Researcher: The surface our nanobody covers is a largely hydrophobic patch of helices and loops on the PAH domain of the yeast transcriptional regulator SIN3.

The target is: RPLNVKDALSYLEQVKFQFSSRPDIYNLFLDIMKDFKSQAIDTPGVIERVSTLFRGYPILIQGFNTFLPQG

The starting binder is: QVQLVESGGGMVQPGGSLRLSCAASGFTFSKYALSWVRRAPGKGPEWVSTIEGRGGSTSYADSVKGRFTISRDNAKNTLYLQMNSLKPEDTALYYCTALGLVKGGGAYTFDYYWGQGTQVTVSS

Structure prediction before any mutation:
């Protein structure tokens, strides 16, 4: 089903909470998403950057997939 | 530049009421979902309520249902939270947030903004 506002909010809060002691990581995620929004990076690029940033946190990588085009 | 400025916090006794406001600027207010999030001392953020831009659909955390009412005035770019029957457990810093969720090319992108918060203290 389409991503709705509550699902997006839930994910963003999950990321913020996970990195509450590392606000630099949270801010990097926001920067990646700004670049994706502005089309400075494409879908493969955003996948690579988010996967690298969230290395070791597979649940966060899986949750990010809901923002991406289906297959 | 985007601004979200909360106001209306203060100290109240249990059972009392407060109305929070959030003045917004720098974005197309009516297109954004607006939320209140609170952070109690020593705890992480807790979502309180959301009002969507389209249709004005509202939702609430179970802990505040029936006591809190979220509303927005798109002509004034202002979000409100009416808080009734306040409890000591409602003591927190209350933040206004704005989420713009956009779908394009099969992907979702967003803008997500936070205010500085307004303090609500419920104690005798």
């Amino acid at each position: 089903r389409p991503l709705n506002v509550k699902d997006a909010l839930s994910y963003l809060e999950q990321v913020k909470f996970q990195f509450s002691s590392r606000p630099d990581i949270y801010n990097l995620f926001l920067d990646i998403m700004k670049d994706f929004k502005s089309q400075a990076i494409d879908t493969p690029g955003v996948i690579e950057r988010v996967s690298t940033l969230f290395r070791g946190y597979p649940i966060l990588i899986q949750g990010f997939n809901t923002f991406l085009p289906q297959g | 530049q985007v601004q979200l400025v909360e106001s209306g916090g203060g100290m109240v006794q249990p059972g009392g009421s407060l109305r929070l406001s959030c003045a917004a600027s720098g974005f197309t207010f009516s297109k954004y979902a607006l939320s209140w999030v609170r952070r109690a001392p020593g705890k992480g953020p807790e979502w309180v309520s959301t009002i969507e831009g389209r249709g004005g659909s509202t939702s609430y955390a179970d802990s505040v249902k029936g006591r809190f009412t979220i509303s927005r005035d798109n002509a004034k770019n202002t979000l409100y939270l009416q808080m009734n029957s306040l409890k000591p457990e409602d003591t927190a810093l209350y933040y206004c947030t704005a989420l713009g969720l956009v779908k394009g090319g099969g992907a979702y992108t967003f803008d997500y903004y936070w205010g500085q918060g307004t303090q609500v203290t419920v104690s005798s």

Modeller: The binder meets it mainly through its CDR3 loop. All structures and outcomes here are computer predictions, not measurements. Numbering runs sequentially along each chain, without an antibody scheme. Each trial mutates the baseline, the best binder so far.

Researcher: What do alanine 33 to valine and tyrosine 108 to tryptophan do to the complex's strength? Ala33, in CDR1, touches target Val5. Tyr108, in CDR3, rests against target Leu3 and Phe67, hydrogen-bonding to both backbones.

Modeller: They greatly weaken it in the prediction, leaving no reliable pose. Either larger side chain might crowd the interface.

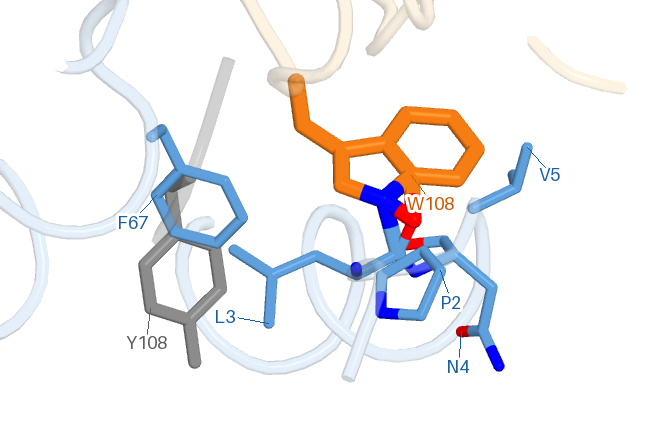
Tyrosine 108 to tryptophan near target Leu3 and Phe67, with the old binder overlaid on the new pose, the old side chain gray, the new orange and the target blue. Here and below, any dashes link polar atoms that lie close in one sampled model; only those that persist from model to model count as bonds in the text.

Researcher: Do lysine 31 to aspartate and leucine 34 to methionine in CDR1, arginine 54 to glycine in CDR2, and valine 102 to serine in CDR3 improve recognition? None of the originals steadily touches the target.

Modeller: No, predicted recognition worsens sharply, and the binder's placement becomes uncertain. Direct contacts don't explain it.

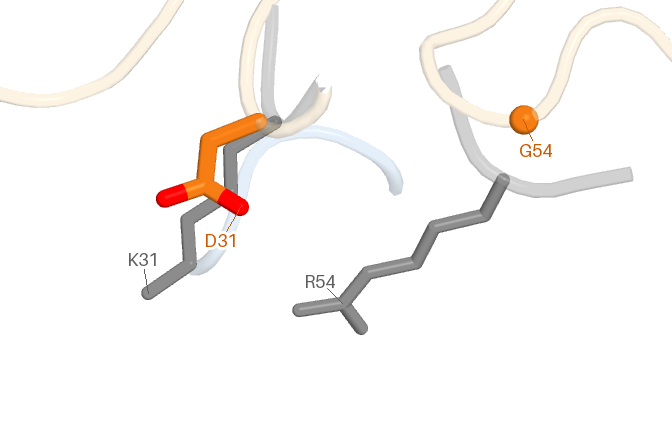
Lysine 31 to aspartate and arginine 54 to glycine, old binder overlaid, with no target residue nearby.

Researcher: Does binding rise after alanine 107 to methionine and threonine 109 to valine? Both CDR3 residues touch target Phe36; Ala107 also meets target Pro69, and Thr109 target Lys37.

Modeller: No, predicted binding falls. Met107 reaches a hydrophobic pocket including target Met33, Val46 and Phe64, and Val109 adds target Met33. However, binder Tyr108 loses its hydrogen bond to target Leu3, so the extra packing may displace the loop.

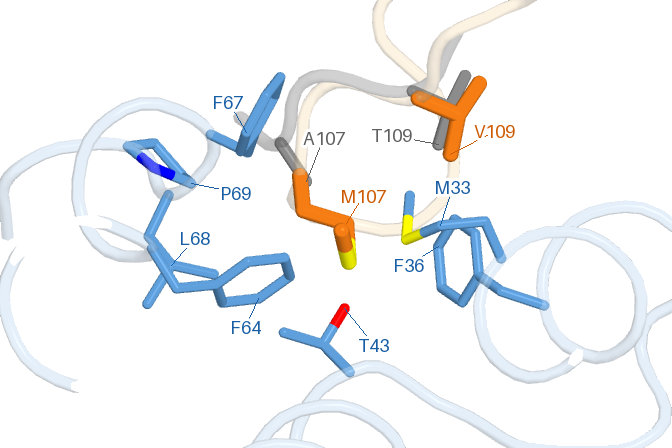
Alanine 107 to methionine and threonine 109 to valine near target Met33, Phe36 and Phe64.

Researcher: How do glutamate 52 to tyrosine and glycine 106 to leucine affect strength? Glu52, in CDR2, touches target Val5; Gly106 grazes target Leu68 and Pro69.

Modeller: The modelled complex is far weaker, with no dependable arrangement. Added bulk may fit poorly at either site.

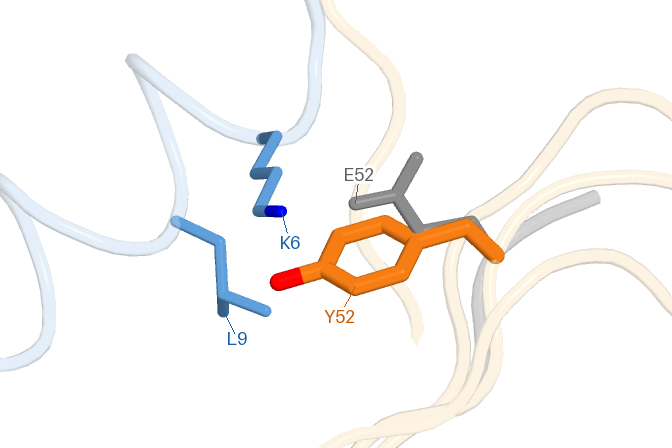
Glutamate 52 to tyrosine near target Lys6 and Leu9, old binder overlaid.

Researcher: Do leucine 99 to valine and phenylalanine 110 to tyrosine improve recognition? In CDR3, Leu99 contacts target Val5 and Leu9, while Phe110 sits among target Leu12, Leu30, Met33 and Phe67.

Modeller: No, computed recognition is much worse, and no clear pose emerges. Burying a hydroxyl among nonpolar residues may be costly, or valine may be too short.

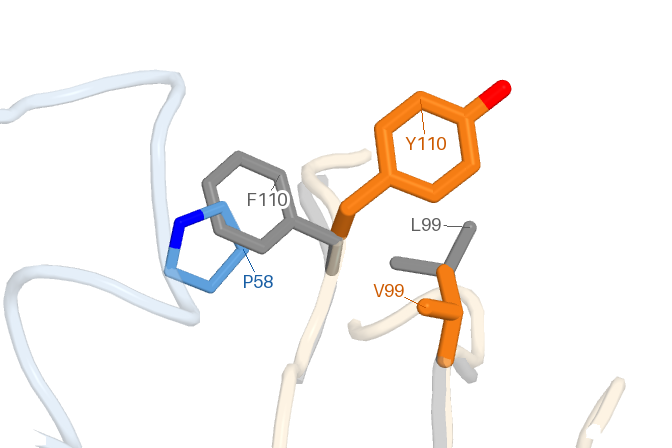
Phenylalanine 110 to tyrosine and leucine 99 to valine with target Pro58, old binder overlaid.

Researcher: Does binding rise after glycine 105 to tyrosine and aspartate 111 to serine? Gly105 brushes target Pro69; Asp111 forms a salt bridge with target Lys37.

Modeller: No, it is predicted to fall steeply, without a trustworthy pose. Serine cannot keep the salt bridge, a plausible cause, though the tyrosine may contribute.

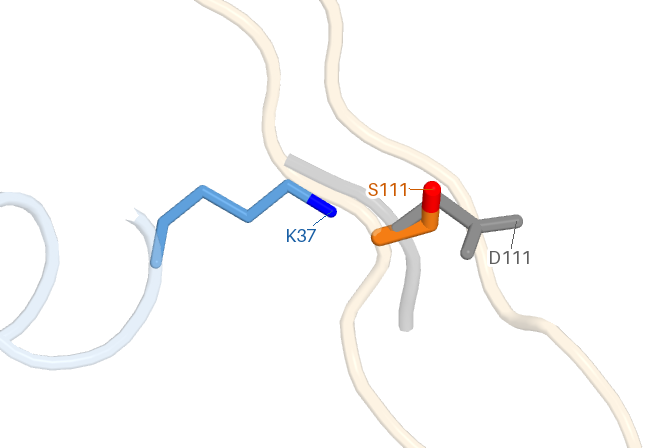
Aspartate 111 to serine near target Lys37, old binder overlaid.

Researcher: What do alanine 107 to methionine and tyrosine 112 to glutamate do to strength? Ala107 touches target Phe36 and Pro69; Tyr112 covers target Leu9 and Leu12.

Modeller: They weaken the predicted complex severely, leaving its geometry unresolved. A carboxylate probably suits those helical leucines poorly.

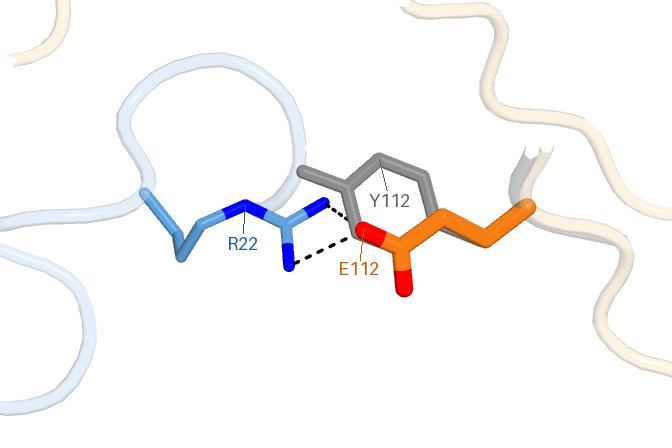
Tyrosine 112 to glutamate with target Arg22, old binder overlaid.

Researcher: Is recognition improved by leucine 101 to tryptophan and threonine 109 to glutamine? Leu101 meets target Leu3, Asn4 and Ala8; Thr109 meets target Phe36 and Lys37.

Modeller: No, modelled recognition is far poorer, with no settled placement. Either replacement may outgrow its space.

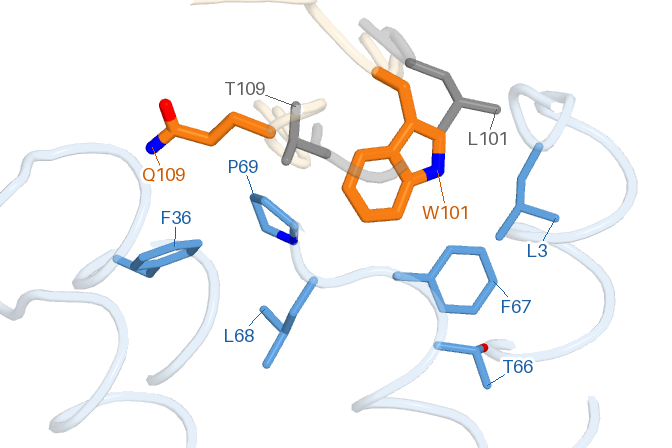
Leucine 101 to tryptophan and threonine 109 to glutamine with target Leu3, Phe36 and Phe67, old binder overlaid.

Researcher: Does binding rise with alanine 33 to leucine and tyrosine 108 to leucine? Ala33 touches target Val5, and Tyr108 bonds to target Leu3 and Phe67.

Modeller: No, expected binding drops sharply, and the pose is unreliable. Leucine lacks tyrosine's ring and hydroxyl, but binder position 33 also grows again, so the causes remain entangled.

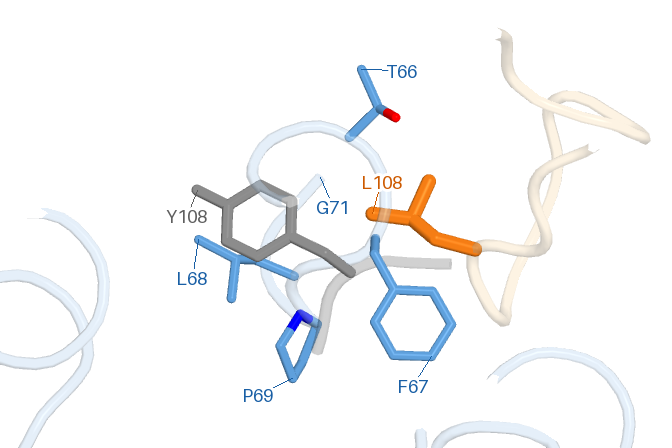
Tyrosine 108 to leucine near target Thr66, Phe67 and Pro69, old binder overlaid.

Researcher: How do glycine 104 to leucine and glycine 105 to arginine affect strength? In CDR3, Gly104 has no steady partner, and Gly105 skims target Pro69.

Modeller: They strengthen the predicted complex, and both enter the baseline. Leu104 lies against target Phe36 and Lys37. Arg105 contacts target Phe36 and Gln39, hydrogen-bonding to the former's backbone, and binder Thr109 gains a bond to target Met33's backbone. Covering this helix end probably helps, as may reduced loop flexibility.

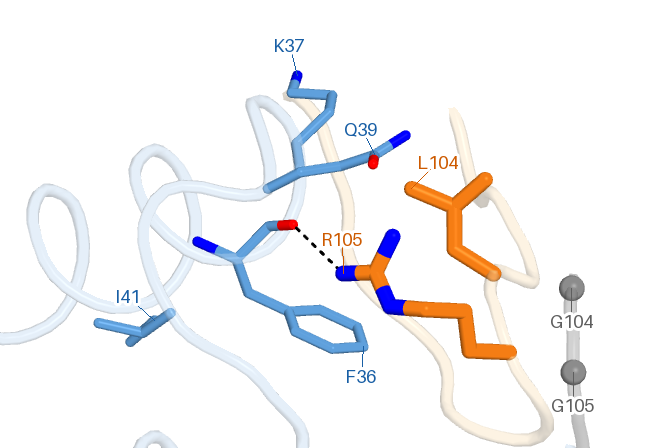
Glycine 104 to leucine and glycine 105 to arginine near target Phe36, Lys37 and Gln39.

Researcher: Do glycine 55 to aspartate, valine 102 to glutamate, arginine 105 to glycine and alanine 107 to methionine improve recognition? Gly55 and Val102 lack steady contacts; Arg105 holds target Phe36 and Gln39, and Ala107 target Phe36 and Pro69.

Modeller: No, predicted recognition is about the same, so the baseline stays. Met107 fills the pocket, but Arg105's contacts and binder Tyr108's bond to target Leu3 disappear, and neither acid finds a partner. Gains and losses may cancel.

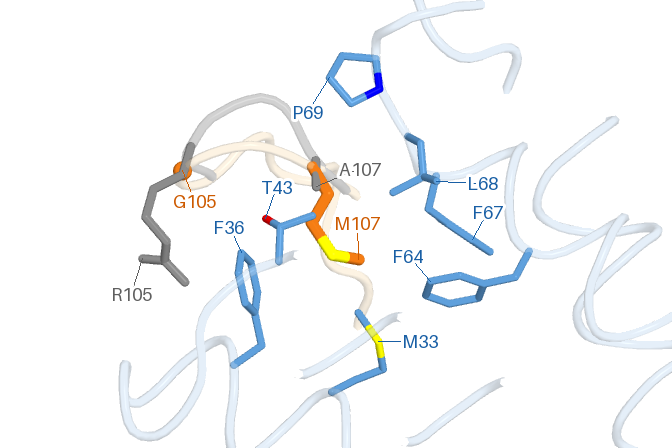
Alanine 107 to methionine and arginine 105 to glycine near target Met33, Phe36 and Phe64.

Researcher: Does binding rise after arginine 105 to threonine, alanine 107 to tyrosine, threonine 109 to aspartate and tyrosine 112 to glutamine? The first three surround target Phe36. Tyr112 covers target Leu9 and Leu12 and now hydrogen-bonds to target Glu13.

Modeller: No, computed binding falls a long way, with no convincing pose. Disturbing several packing sites together is the likely reason.

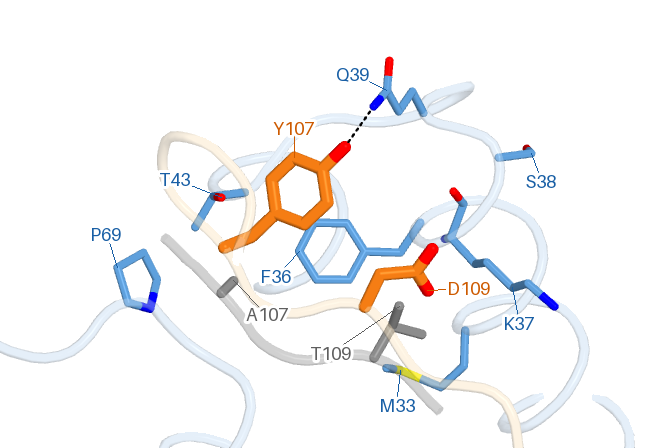
Alanine 107 to tyrosine and threonine 109 to aspartate near target Met33, Phe36 and Lys37.

Researcher: What do glycine 106 to tryptophan and tyrosine 108 to phenylalanine do to strength? Gly106 grazes target Leu68 and Pro69; Tyr108 bonds to target Leu3 and Phe67.

Modeller: They weaken the modelled complex. Phe108 keeps the packing and the backbone bond to target Phe67, but has no hydroxyl for target Leu3. Trp106 makes only glancing contact, and binder Arg39 approaches the similarly charged target Lys16. The missing bond and that repulsion may both matter.

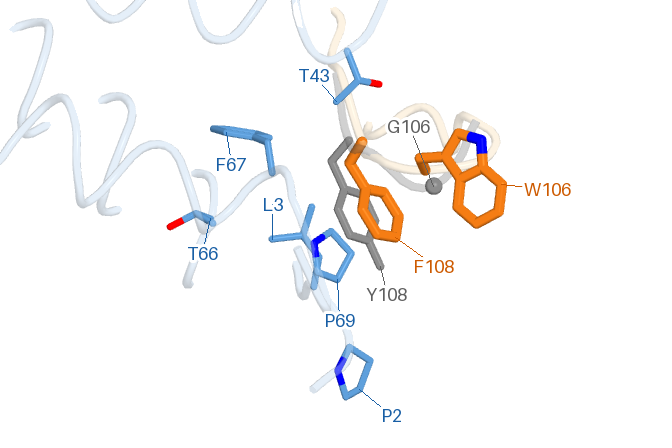
Tyrosine 108 to phenylalanine and glycine 106 to tryptophan near target Leu3, Phe67 and Pro69.

Researcher: Do glycine 56 to aspartate and alanine 107 to methionine improve recognition? Gly56, in CDR2, has no steady contact; Ala107 touches target Phe36 and Pro69.

Modeller: Yes, predicted recognition improves, and both are carried forward. Met107 adds target Met33, Val46 and Leu68, while Asp56 stays unengaged. Binder Thr109 loses its hydrogen bond, but binder Phe110's backbone gains one to target Lys37. Filling the pocket may pay here because binder Tyr108 keeps its bond to target Leu3, though methionine's effect isn't isolated.

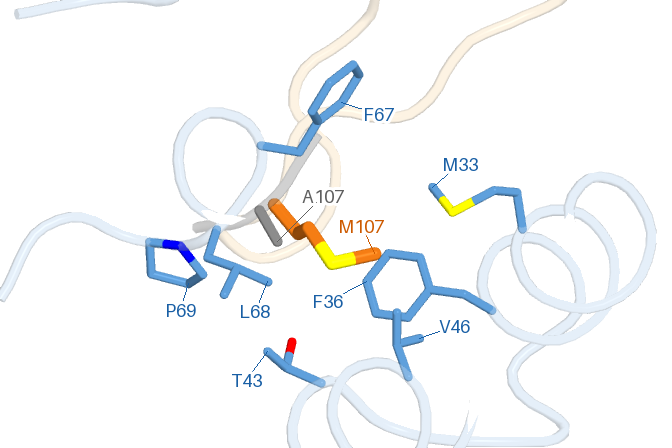
Alanine 107 to methionine among target Met33, Phe36, Val46 and Leu68.

Researcher: Does binding rise after glycine 53 to alanine, arginine 54 to glycine, glycine 55 to aspartate and glycine 100 to arginine? These CDR2 and CDR3 positions lack steady target contacts.

Modeller: Yes, it rises in the prediction, and all four join the baseline. None gains a steady partner. Binder Leu101 picks up target Val5, and binder Tyr112 loses its bond to target Glu13, which doesn't clearly explain the improvement.

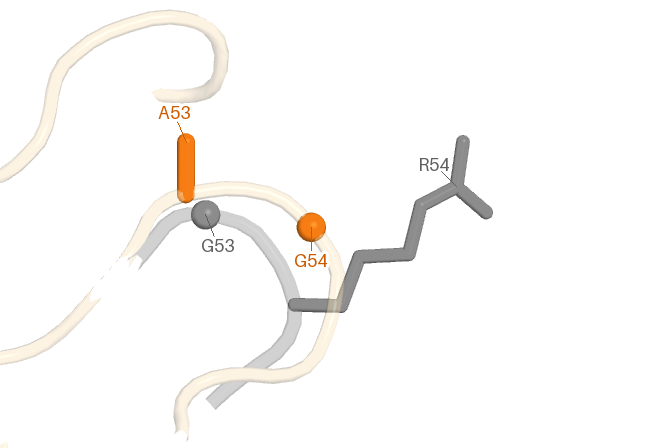
Glycine 53 to alanine and arginine 54 to glycine, with no target residue nearby.

Researcher: How do leucine 34 to methionine, arginine 100 to leucine, lysine 103 to arginine and methionine 107 to isoleucine affect strength? Only Met107, in its pocket, steadily touches the target.

Modeller: Predicted strength hardly changes, and the baseline stands. Ile107 contacts target Phe36, Thr43, Val46 and Leu68, while Arg103 brushes target Pro69. Another aliphatic side chain apparently serves the pocket.

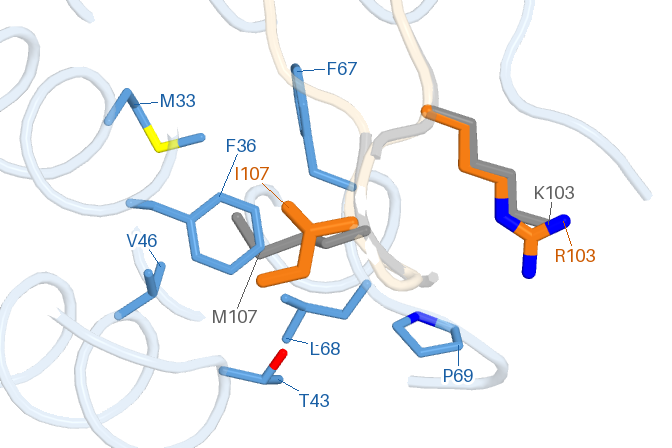
Methionine 107 to isoleucine and lysine 103 to arginine near target Phe36, Val46 and Pro69.

Researcher: Do leucine 104 to isoleucine and methionine 107 to leucine improve recognition? Leu104 leans on target Phe36, and Met107 occupies the adjoining pocket.

Modeller: No, computed recognition is essentially unaffected, so neither is kept. Ile104 retains target Phe36, and Leu107 touches target Phe36, Thr43 and Val46. Hydrophobic character seems to matter more than exact branching.

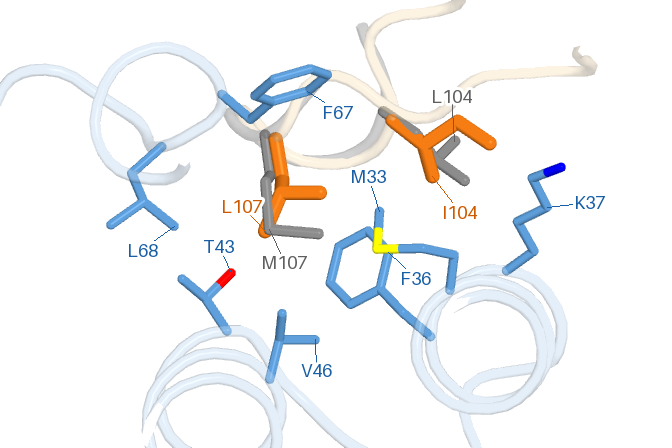
Methionine 107 to leucine and leucine 104 to isoleucine near target Phe36, Thr43 and Val46.

Researcher: Does binding rise after tyrosine 108 to lysine and threonine 109 to glutamate? Tyr108 bonds to target Leu3 and Phe67; Thr109 touches target Met33, Phe36 and Lys37.

Modeller: No, predicted binding falls. Lys108 trades the bond to target Leu3 for one to target Thr66's backbone and sits near the positive target Arg1. Glu109 forms a salt bridge with target Lys37 but leaves target Met33 and Phe36. Repulsion and lost packing probably outweigh the new bridge.

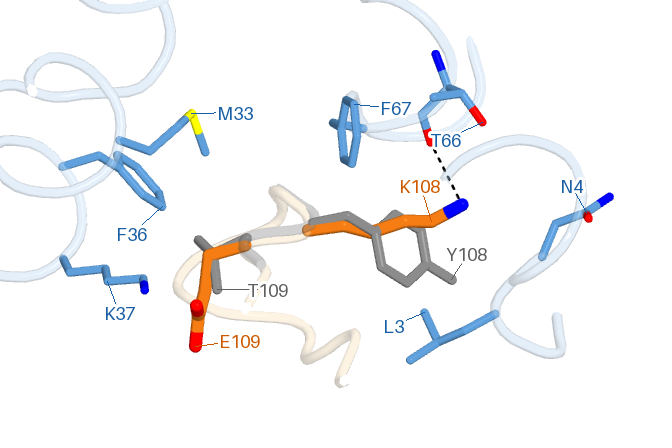
Tyrosine 108 to lysine and threonine 109 to glutamate near target Leu3, Lys37 and Thr66.

Researcher: Which design is best overall?

Modeller: The baseline carrying Ala53, Gly54, Asp55, Asp56, Arg100, Leu104, Arg105 and Met107. It is predicted to bind far better than the starting binder, with a confidently modelled interface.

Its sequence is: QVQLVESGGGMVQPGGSLRLSCAASGFTFSKYALSWVRRAPGKGPEWVSTIEAGDDSTSYADSVKGRFTISRDNAKNTLYLQMNSLKPEDTALYYCTALRLVKLRGMYTFDYYWGQGTQVTVSS

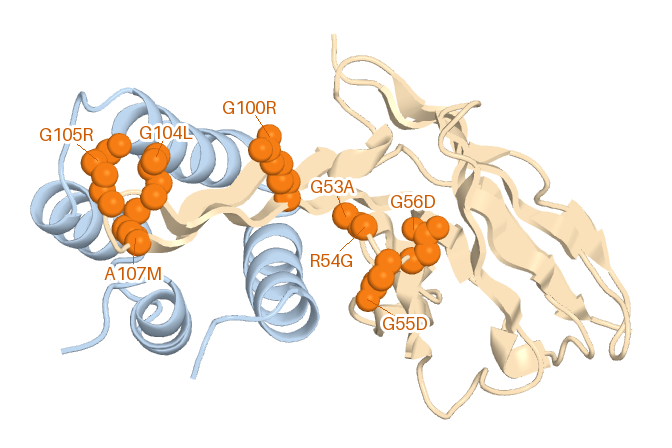
The whole final complex, with the target pale blue, the binder pale orange and side chains that differ from the start as orange spheres.

Researcher: What does this target want from a binder?

Modeller: The predictions favor a CDR3 that combines hydrophobic packing with hydrogen bonds to the target's backbone. That means medium-sized aliphatic residues at binder positions 104 and 107 around target Phe36, Arg105 bonding to that residue's backbone, and Tyr108 reaching target Leu3 with its hydroxyl. They also favor keeping binder Phe110 in its nonpolar cleft, Leu99, Leu101 and Tyr112 along the helix bearing target Val5 and Leu9, and a compact Thr109 beside Asp111, which pairs with target Lys37.

Designs fare worse in the predictions when they enlarge binder positions 33, 52, 101 or 106, make 110 or 112 more polar, replace Tyr108 or Thr109, or remove Asp111's charge. Because the mutations come in groups, each of these preferences remains an inference.